# Lecture Notes: An Antibody Fv Against Dynein Light Chain Roadblock

The target is dynein light chain roadblock, and the binder is an antibody Fv made of a VH and a VL domain.

Target sequence: MVDVDETIKRIQSQKGVLGVLIMDVCGRPIRSTFDDESTAQYADRLHELCEKSRNVVKDLDQTNDLSFLRMRTKNNEIIIAPDRDYLIAVVSNKST

Starting Fv, VH then VL: VH: EVQLVESGGGLVQPGGSLRLSCAASGFTLSNYYMHWVRQAPGKGLEWVASILAGLSVKYYADSVKGRFTISADTSKNTAYLQMNSLRAEDTAVYYCARELIIDDGTPTYALGYWGQGTLVTVSS VL: DIQMTQSPSSLSASVGDRVTITCRASQSVSDHLAWYQQKPGKAPKLLIYSASNLQSGVPSRFSGSRSGTDFTLTISSLQPEDFATYYCQQQKGRILTFGQGTKVEIK

Here is the predicted structure of the unmutated complex.
Amino acid sequence: MVDVDETIKRIQSQKGVLGVLIMDVCGRPIRSTFDDESTAQYADRLHELCEKSRNVVKDLDQTNDLSFLRMRTKNNEIIIAPDRDYLIAVVSNKST
Amino acid sequence: EVQLVESGGGLVQPGGSLRLSCAASGFTLSNYYMHWVRQAPGKGLEWVASILAGLSVKYYADSVKGRFTISADTSKNTAYLQMNSLRAEDTAVYYCARELIIDDGTPTYALGYWGQGTLVTVSS
Amino acid sequence: DIQMTQSPSSLSASVGDRVTITCRASQSVSDHLAWYQQKPGKAPKLLIYSASNLQSGVPSRFSGSRSGTDFTLTISSLQPEDFATYYCQQQKGRILTFGQGTKVEIK
Repeated sequence: MVDVDETIKRIQSQKGVLGVLIMDVCGRPIRSTFDDESTAQYADRLHELCEKSRNVVKDLDQTNDLSFLRMRTKNNEIIIAPDRDYLIAVVSNKST
Repeated sequence: EVQLVESGGGLVQPGGSLRLSCAASGFTLSNYYMHWVRQAPGKGLEWVASILAGLSVKYYADSVKGRFTISADTSKNTAYLQMNSLRAEDTAVYYCARELIIDDGTPTYALGYWGQGTLVTVSS
Repeated sequence: DIQMTQSPSSLSASVGDRVTITCRASQSVSDHLAWYQQKPGKAPKLLIYSASNLQSGVPSRFSGSRSGTDFTLTISSLQPEDFATYYCQQQKGRILTFGQGTKVEIK
């Protein structure tokens, strides 16, 4: 079966990817390439952001749903995407 | 084939300490969220703590935060609950439990496997 | 914090009766609600996961459903071995919350 371990390996191997975090829909970490402290902080903050963003999308159009978030920061890029029963967060270099 | 066996319960005075163990077999403990759930005599179920040992992720109920520490020894496939500063209201049967994961790794957030429980009595 | 209000707290019923137990969440939640059966002196046993899915080995007379924030466990035809206490359980974020329990007694 395709599982989260295969998914995280495939994503981590892509050029420019600095790290991958897979969370469940409750915001709990499932797999991570980050250290333990970063994993906890990323899971907490990115899940909250995703939930708030999903609420905004629903408030604006109840028939719509969030497909992904892309944030470009001073130092990097962060993508958060739902994938079935998980949330996948990818931190990468800006060169996209 | 999944089995969970708690141990380490007993009688302890208020302010004392105990360490509970949850020996797991039939699966690799570090791959799953493991939980401690307690039940005071004649009362309902209360969640206490959770761990994902593979990532050192730990969560605690407010009622035990600062007093209890969940941990695991992955080489022994065993989870632990260190209970300090015990109070009379901590008297309960303590269960360890593993989440049910179905089919292709889909989480259910339900506790599919339970140990038999170990009794902790906090009394003068 | 999610609070789970389970009703009734106890009930008595005859063998063959249809029994319904309700668990109400204080906030809108996903379908991630479970039902457990617990007999005296035993650990809880999972019956239903994800609101409506029957756990392996559980008799088909047990079923679960959801309407908004109300979740229901139904026993379509009560059997003598169904004498037990039943708990619902929800997870939101990192917190697991159990209902207070419903004791089912057989007349």

Residues are numbered sequentially along each chain. All structures here were modelled, and each change in binding was a computed prediction that no experiment has tested.

The site combined a loop running from the target's Asp24 to Pro29, the adjoining strand from Ile30 to Ser32, and nearby acidic residues. In the starting model, VH Tyr33 lay against the target's Arg28 and Ile30 and hydrogen-bonded to the backbone of Pro29. VH Leu55 covered Pro29 to Ser32, and VH Leu52 touched Ile30. VH Tyr59 rested on Arg28, which also formed a salt bridge with VH Glu99. VH Tyr109 covered Asp24, Val25, Cys26 and Arg28. From VL, Arg94 formed a salt bridge with the target's Asp44.

## 1. VH Tyr33 to Ser with VH Tyr109 to Arg

This double mutant was predicted to bind far more weakly, so the starting design remained the incumbent. Tyr33 had supplied an aromatic face to the target's Arg28 and Ile30 and a hydrogen bond to the Pro29 backbone; Tyr109 had covered Asp24 to Cys26 and Arg28. The model found no reliable placement for the mutant, so its new contacts cannot be read. The loss of two large aromatic side chains probably contributed, but the two substitutions cannot be separated.

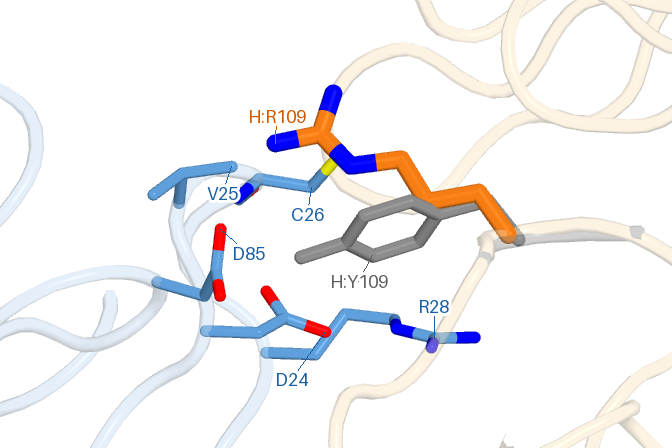
Close-up of VH Tyr109 to Arg laid onto the earlier design's pose, with the old side chain in gray, the new one in orange, and the target's Asp24, Val25, Cys26, Arg28 and Asp85 in blue. Only one of the repeated predictions is pictured each time, with dashes for its possible hydrogen bonds; the description keeps to bonds found in a majority of the models.

## 2. VL Gly93 to Ser

The modelled interaction got stronger, and this mutant became the incumbent. Gly93 had only grazed the target's Cys26 and Arg28, and Ser93 made no more than slight contact with Cys26. Nearby, VL Arg94 now also lay against Arg28, while VH Tyr109 lost its contact there. The gain belonged to this single substitution, but such small shifts do not clearly explain it.

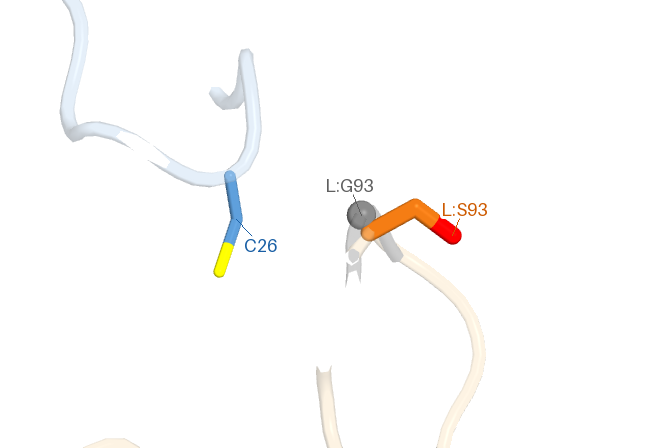
Close-up of VL Gly93 to Ser, with the target's Cys26.

## 3. VL Lys92 to Arg with VL Arg94 to Lys

The pair outperformed the incumbent in silico and replaced it. Lys92 had made only slight contact with the target's Cys26, whereas Arg92 formed a salt bridge with Glu51. At position 94, Lys kept both of Arg's roles, lying against Arg28 and pairing with Asp44. The added charge pairing at Glu51 is a plausible source of the gain, though the substitutions were not tested apart.

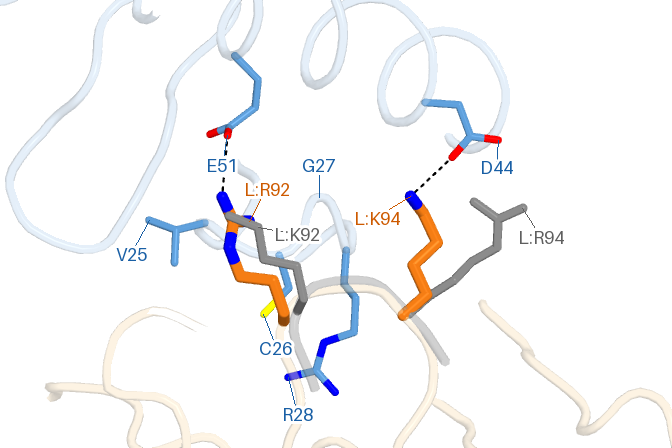
Close-up of VL Arg94 to Lys and VL Lys92 to Arg, with the target's Val25, Cys26, Gly27, Arg28, Asp44 and Glu51.

## 4. VH Leu52 to Val with VH Gly105 to Arg

By the score this mutant was inferior, and the incumbent stayed in place. Leu52 had lain against the target's Ile30; the smaller Val52 only brushed Pro29 and Ile30. Arg105 kept the backbone hydrogen bond to Tyr86 and added a salt bridge with Asp3, but it also came close to the target's Arg84. Repulsion between those like charges may have offset the new pairing. Which substitution cost more is unresolved.

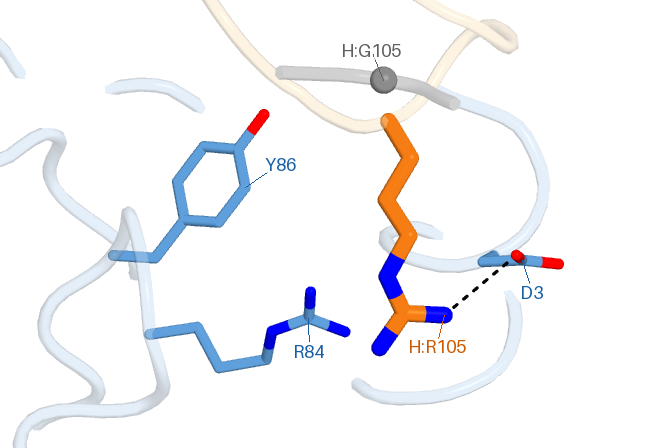
Close-up of VH Gly105 to Arg, with the target's Asp3, Arg84 and Tyr86.

## 5. VH Tyr59 to Ile with VH Asp104 to Glu

This mutant was predicted to bind more weakly and was not carried forward. Tyr59 had rested on the target's Arg28, and Ile59 still did, but without an aromatic ring. Asp104 had formed a salt bridge with Arg84; Glu104 instead touched Met1 and hydrogen-bonded to its backbone. Losing a ring that can interact favorably with Arg28's positive charge may have mattered, although the paired change leaves this uncertain.

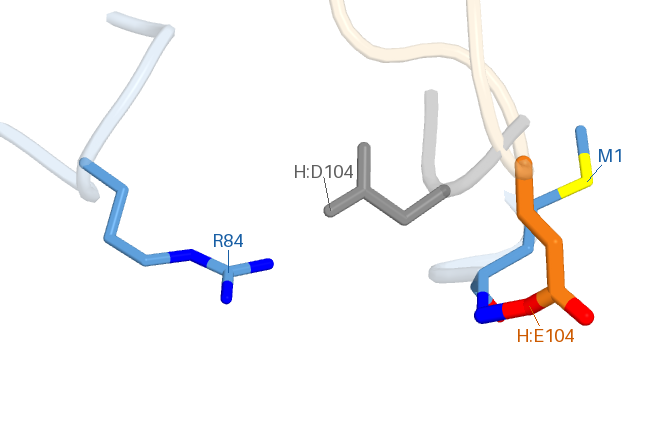
Close-up of VH Asp104 to Glu, with the target's Met1 and Arg84.

## 6. VL Ile95 to Leu

The modelled interaction was essentially unchanged, and the incumbent was kept. Neither Ile95 nor Leu95 held a lasting contact with the target. Exchanging two hydrophobic side chains of equal size away from the interface would be expected to have little effect.

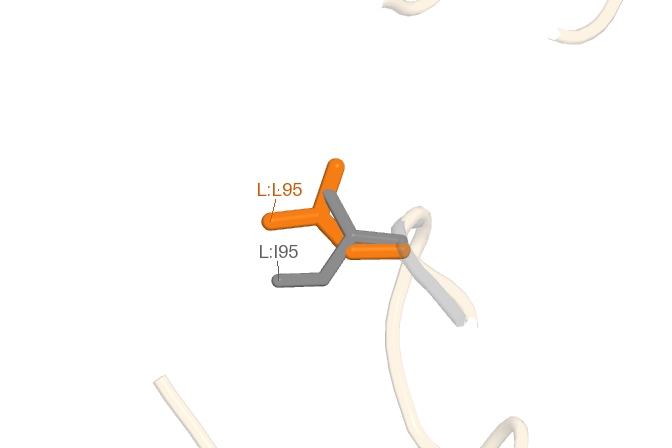
Close-up of VL Ile95 to Leu, with no target residue close enough to be drawn.

## 7. VH Leu55 to Ile with VL Lys94 to Arg

The double mutant underperformed in silico, leaving the incumbent unchanged. Leu55 had covered the target's Pro29, Ile30, Arg31 and Ser32, while Ile55 kept only Pro29. Arg94 retained Lys94's contact with Arg28 and its salt bridge with Asp44. The reduced hydrophobic coverage at position 55 is the clearest possible cause, but a contribution from Arg94 cannot be excluded.

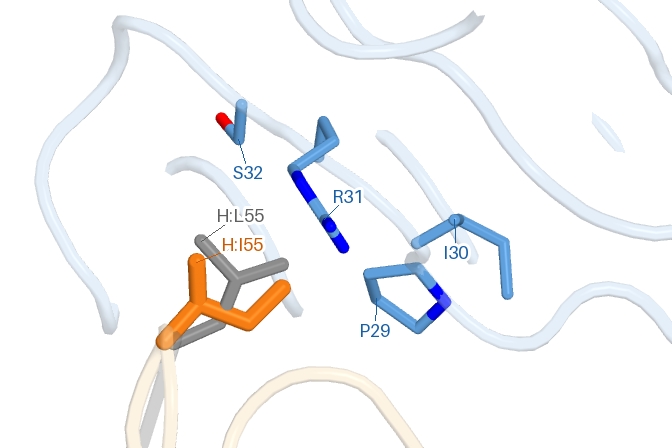
Close-up of VH Leu55 to Ile, with the target's Pro29, Ile30, Arg31 and Ser32.

## 8. VH Tyr33 to Glu

This single substitution was far inferior by the score, and the incumbent stood. Tyr33 had lain against the target's Arg28 and Ile30 and hydrogen-bonded to the Pro29 backbone. With Glu33, the model no longer gave a dependable arrangement, so no replacement contacts can be described. Glu could in principle attract Arg28, but it lacks Tyr's aromatic ring, and that loss probably outweighed any such benefit.

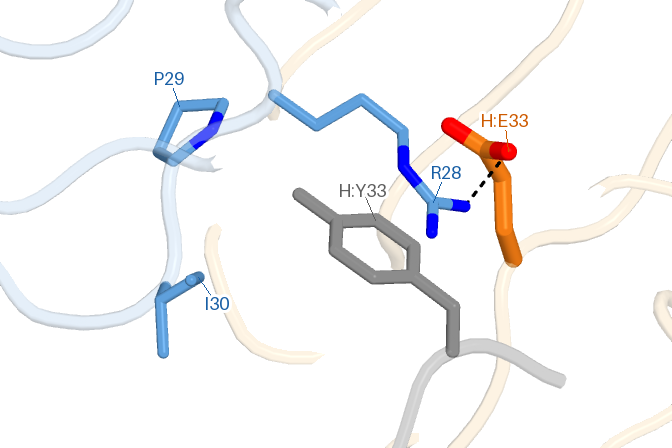
Close-up of VH Tyr33 to Glu, with the target's Arg28, Pro29 and Ile30.

## 9. VH Tyr33 to Phe with VH Leu55 to Phe

The modelled interaction became much weaker, and neither substitution was kept. Phe33 retained an aromatic ring but lacked the hydroxyl with which Tyr33 had hydrogen-bonded to the target's Pro29 backbone. Phe55 replaced the Leu that had covered Pro29 to Ser32. The complex could not be placed reliably, so the new contacts are unknown. The missing hydroxyl may have contributed, but the bulkier Phe55 could equally have been at fault.

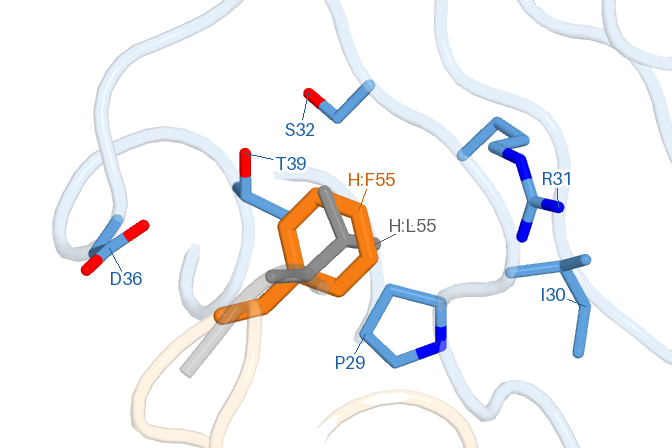
Close-up of VH Leu55 to Phe, with the target's Pro29, Ile30, Arg31, Ser32, Asp36 and Thr39.

## 10. VL Leu33 to Phe with VL Lys94 to Arg

This mutant was predicted to bind more weakly, and the incumbent held its place. Position 33 of VL had no lasting target contact as either Leu or Phe. Arg94 again preserved the contact with the target's Arg28 and the salt bridge with Asp44. VH Tyr33 even gained contact with Pro29, and VH Ser56 a hydrogen bond to Asp36. The contacts therefore do not explain the decline.

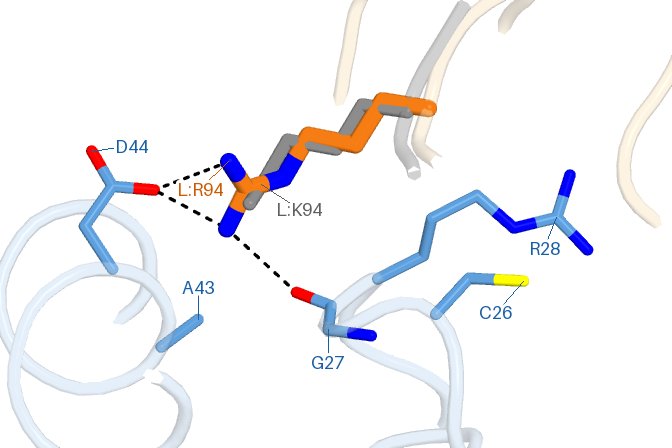
Close-up of VL Lys94 to Arg, with the target's Cys26, Gly27, Arg28, Ala43 and Asp44.

## 11. VH Asp104 to Gly

The score barely moved, and the incumbent was retained. Asp104 had formed a salt bridge with the target's Arg84, while Gly104 made no lasting contact. VH Ser56 gained a hydrogen bond to Asp36, which may have compensated in part. Because this was a single substitution, it suggests that the Arg84 salt bridge was dispensable in this setting.

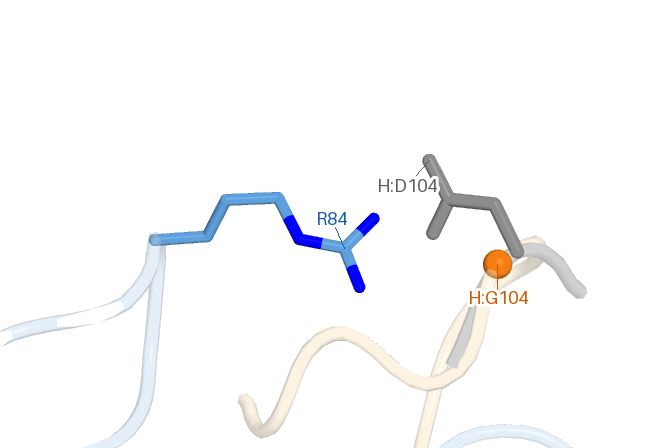
Close-up of VH Asp104 to Gly, with the target's Arg84.

## 12. VH Tyr33 to Glu with VL Ser93 to Thr

In silico, this double mutant fell far short of the incumbent, which was kept. It again removed the Tyr33 contacts with the target's Arg28, Ile30 and Pro29 backbone. Ser93 had only touched Cys26 lightly. The model gave no trustworthy position for either new side chain. Glu33 alone had already been predicted to be severely damaging, so this result says little about Thr93.

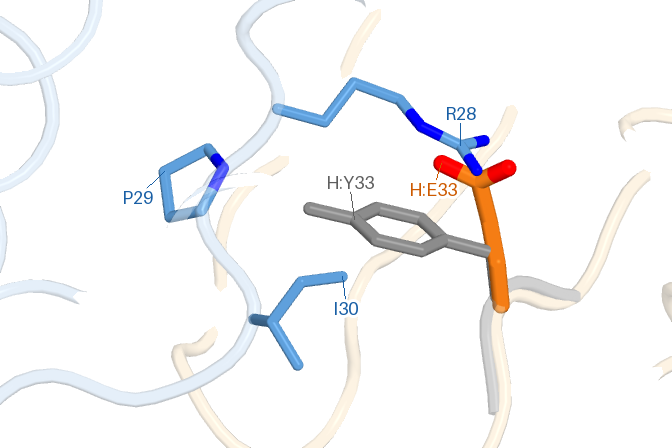
Close-up of VH Tyr33 to Glu laid onto the earlier design's pose, with the target's Arg28, Pro29 and Ile30.

## 13. VH His35 to Phe with VH Pro107 to Thr

The mutant was predicted to bind far more weakly, and the incumbent remained. His35 had made slight contact with the target's Arg28, and so did Phe35. Pro107 had lain against Asp85 and Tyr86, but Thr107 only skimmed Arg28 and Tyr86. VH Tyr33 also lost its contact with Ile30, while VH Ser56 moved closer to Asp36 and hydrogen-bonded to it. The weaker contact at position 107 may have contributed, but His35 was changed too.

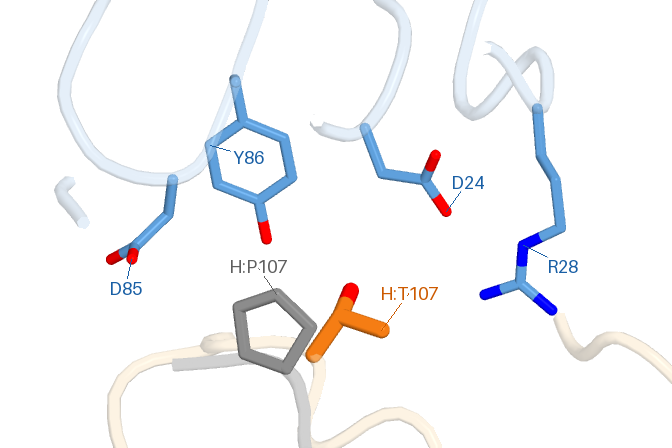
Close-up of VH Pro107 to Thr, with the target's Asp24, Arg28, Asp85 and Tyr86.

## 14. VH Asn31 to Trp with VH Pro107 to Ser

Another large predicted loss followed, and the incumbent was not replaced. Trp31, like Asn31, touched the target's Arg31 only lightly. Ser107 gave up Pro107's contacts with Asp85 and Tyr86 for a slight one with Arg28. VH Thr106 gained a hydrogen bond to Asp85, and VH Tyr33 a contact with Pro29. Reduced contact from the smaller Ser107 is a possible reason, but the effect of Trp31 was not isolated.

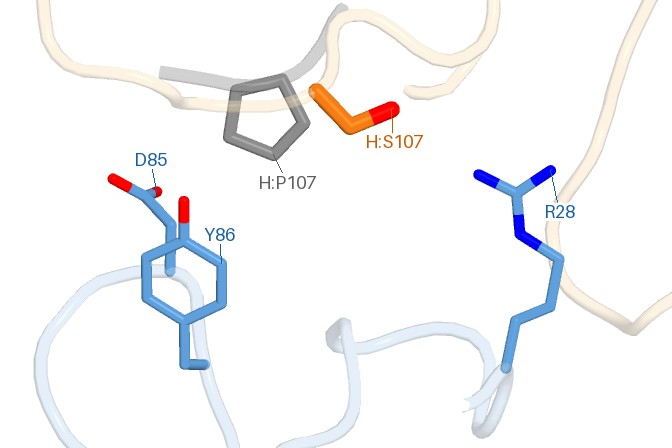
Close-up of VH Pro107 to Ser, with the target's Arg28, Asp85 and Tyr86.

## 15. VH Tyr33 to Glu with VL Ser93 to Phe

This mutant was greatly inferior by the score, so the incumbent stayed. The Tyr33 contacts with the target's Arg28, Ile30 and Pro29 backbone were again removed, and the small Ser93 beside Cys26 gave way to a large aromatic residue. No dependable placement emerged. Glu33 was already enough to account for a large loss, so Phe93 cannot be judged separately.

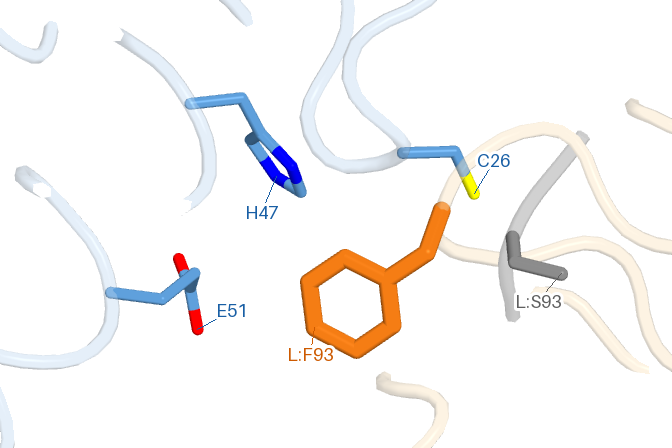
Close-up of VL Ser93 to Phe, with the target's Cys26, His47 and Glu51.

## 16. VH Ser56 to Asn with VH Tyr109 to Asn

This mutant was predicted to bind more tightly and became the incumbent. Ser56 had barely reached the target's Asp36, whereas Asn56 lay against it. Tyr109 had covered Asp24, Val25 and Cys26 and hydrogen-bonded to the Val25 backbone; Asn109 instead contacted Cys26 and Arg28, with a hydrogen bond to Arg28.

Not every change looked favorable. VH Tyr33 and Leu52 lost contact with Ile30, although VH Pro107 moved onto it. VH Gly105 lost its backbone hydrogen bond to Tyr86, and VH Asp104 sat near the like-charged Asp85 while forming a backbone hydrogen bond with Val4. The polar Asn side chains may suit Asp36 and Arg28, but their separate effects are unknown.

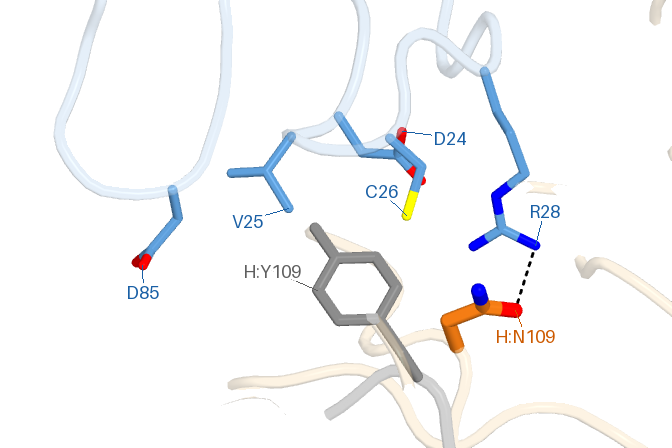
Close-up of VH Tyr109 to Asn, with the target's Asp24, Val25, Cys26, Arg28 and Asp85.

## The best design

The last mutant was the best overall, with a far stronger predicted interaction than the starting design. It carried VH Asn56 and Asn109, and VL Arg92, Ser93 and Lys94.

Final Fv, VH then VL: VH: EVQLVESGGGLVQPGGSLRLSCAASGFTLSNYYMHWVRQAPGKGLEWVASILAGLNVKYYADSVKGRFTISADTSKNTAYLQMNSLRAEDTAVYYCARELIIDDGTPTNALGYWGQGTLVTVSS VL: DIQMTQSPSSLSASVGDRVTITCRASQSVSDHLAWYQQKPGKAPKLLIYSASNLQSGVPSRFSGSRSGTDFTLTISSLQPEDFATYYCQQQRSKILTFGQGTKVEIK

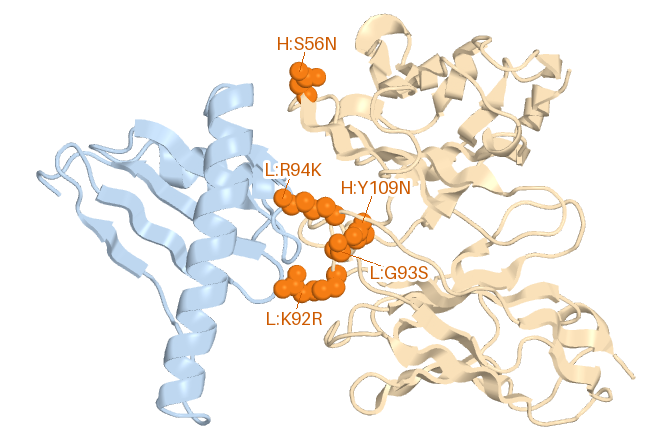
The whole final complex, with the target in pale blue, the binder in pale orange, and the side chains that differ from the start as orange spheres.

## What this target wants from a binder

The predictions favor keeping Tyr at VH 33, where it met the target's Arg28 and the Pro29 backbone. Glu alone was severely damaging, and mutants containing Ser or Phe there also fell far behind. Around Arg28, they favor VH Glu99 for its charge and VH Tyr59 for its ring, although Glu99 was never varied and Tyr59 was changed only alongside another residue.

Leu at VH 55 suited the surface from Pro29 to Ser32; both mutants with Ile or Phe there did worse, each with a second substitution. Pro at VH 107 also appears worth keeping, with the same reservation. At VH 109, Asn appeared in a better mutant and Arg in a much worse one, so a polar side chain able to hydrogen-bond to Arg28 seems preferable to another positive charge. Asn at VH 56 is a reasonable partner for Asp36.

On VL, the predictions favor Ser at 93, Arg at 92 facing Glu51, and Lys at 94 facing Asp44. The preference for Lys over Arg at 94 recurred, but always in combination with other changes. VH Asp104 and VL Ile95 tolerated the single substitutions tried, Gly and Leu respectively, so they look like lower priorities.

The main things to avoid are losing Tyr33, reducing the hydrophobic cover near Pro29, and placing positive charge beside Arg28 or Arg84 without a clear acidic partner. Even a new salt bridge did not guarantee a better prediction.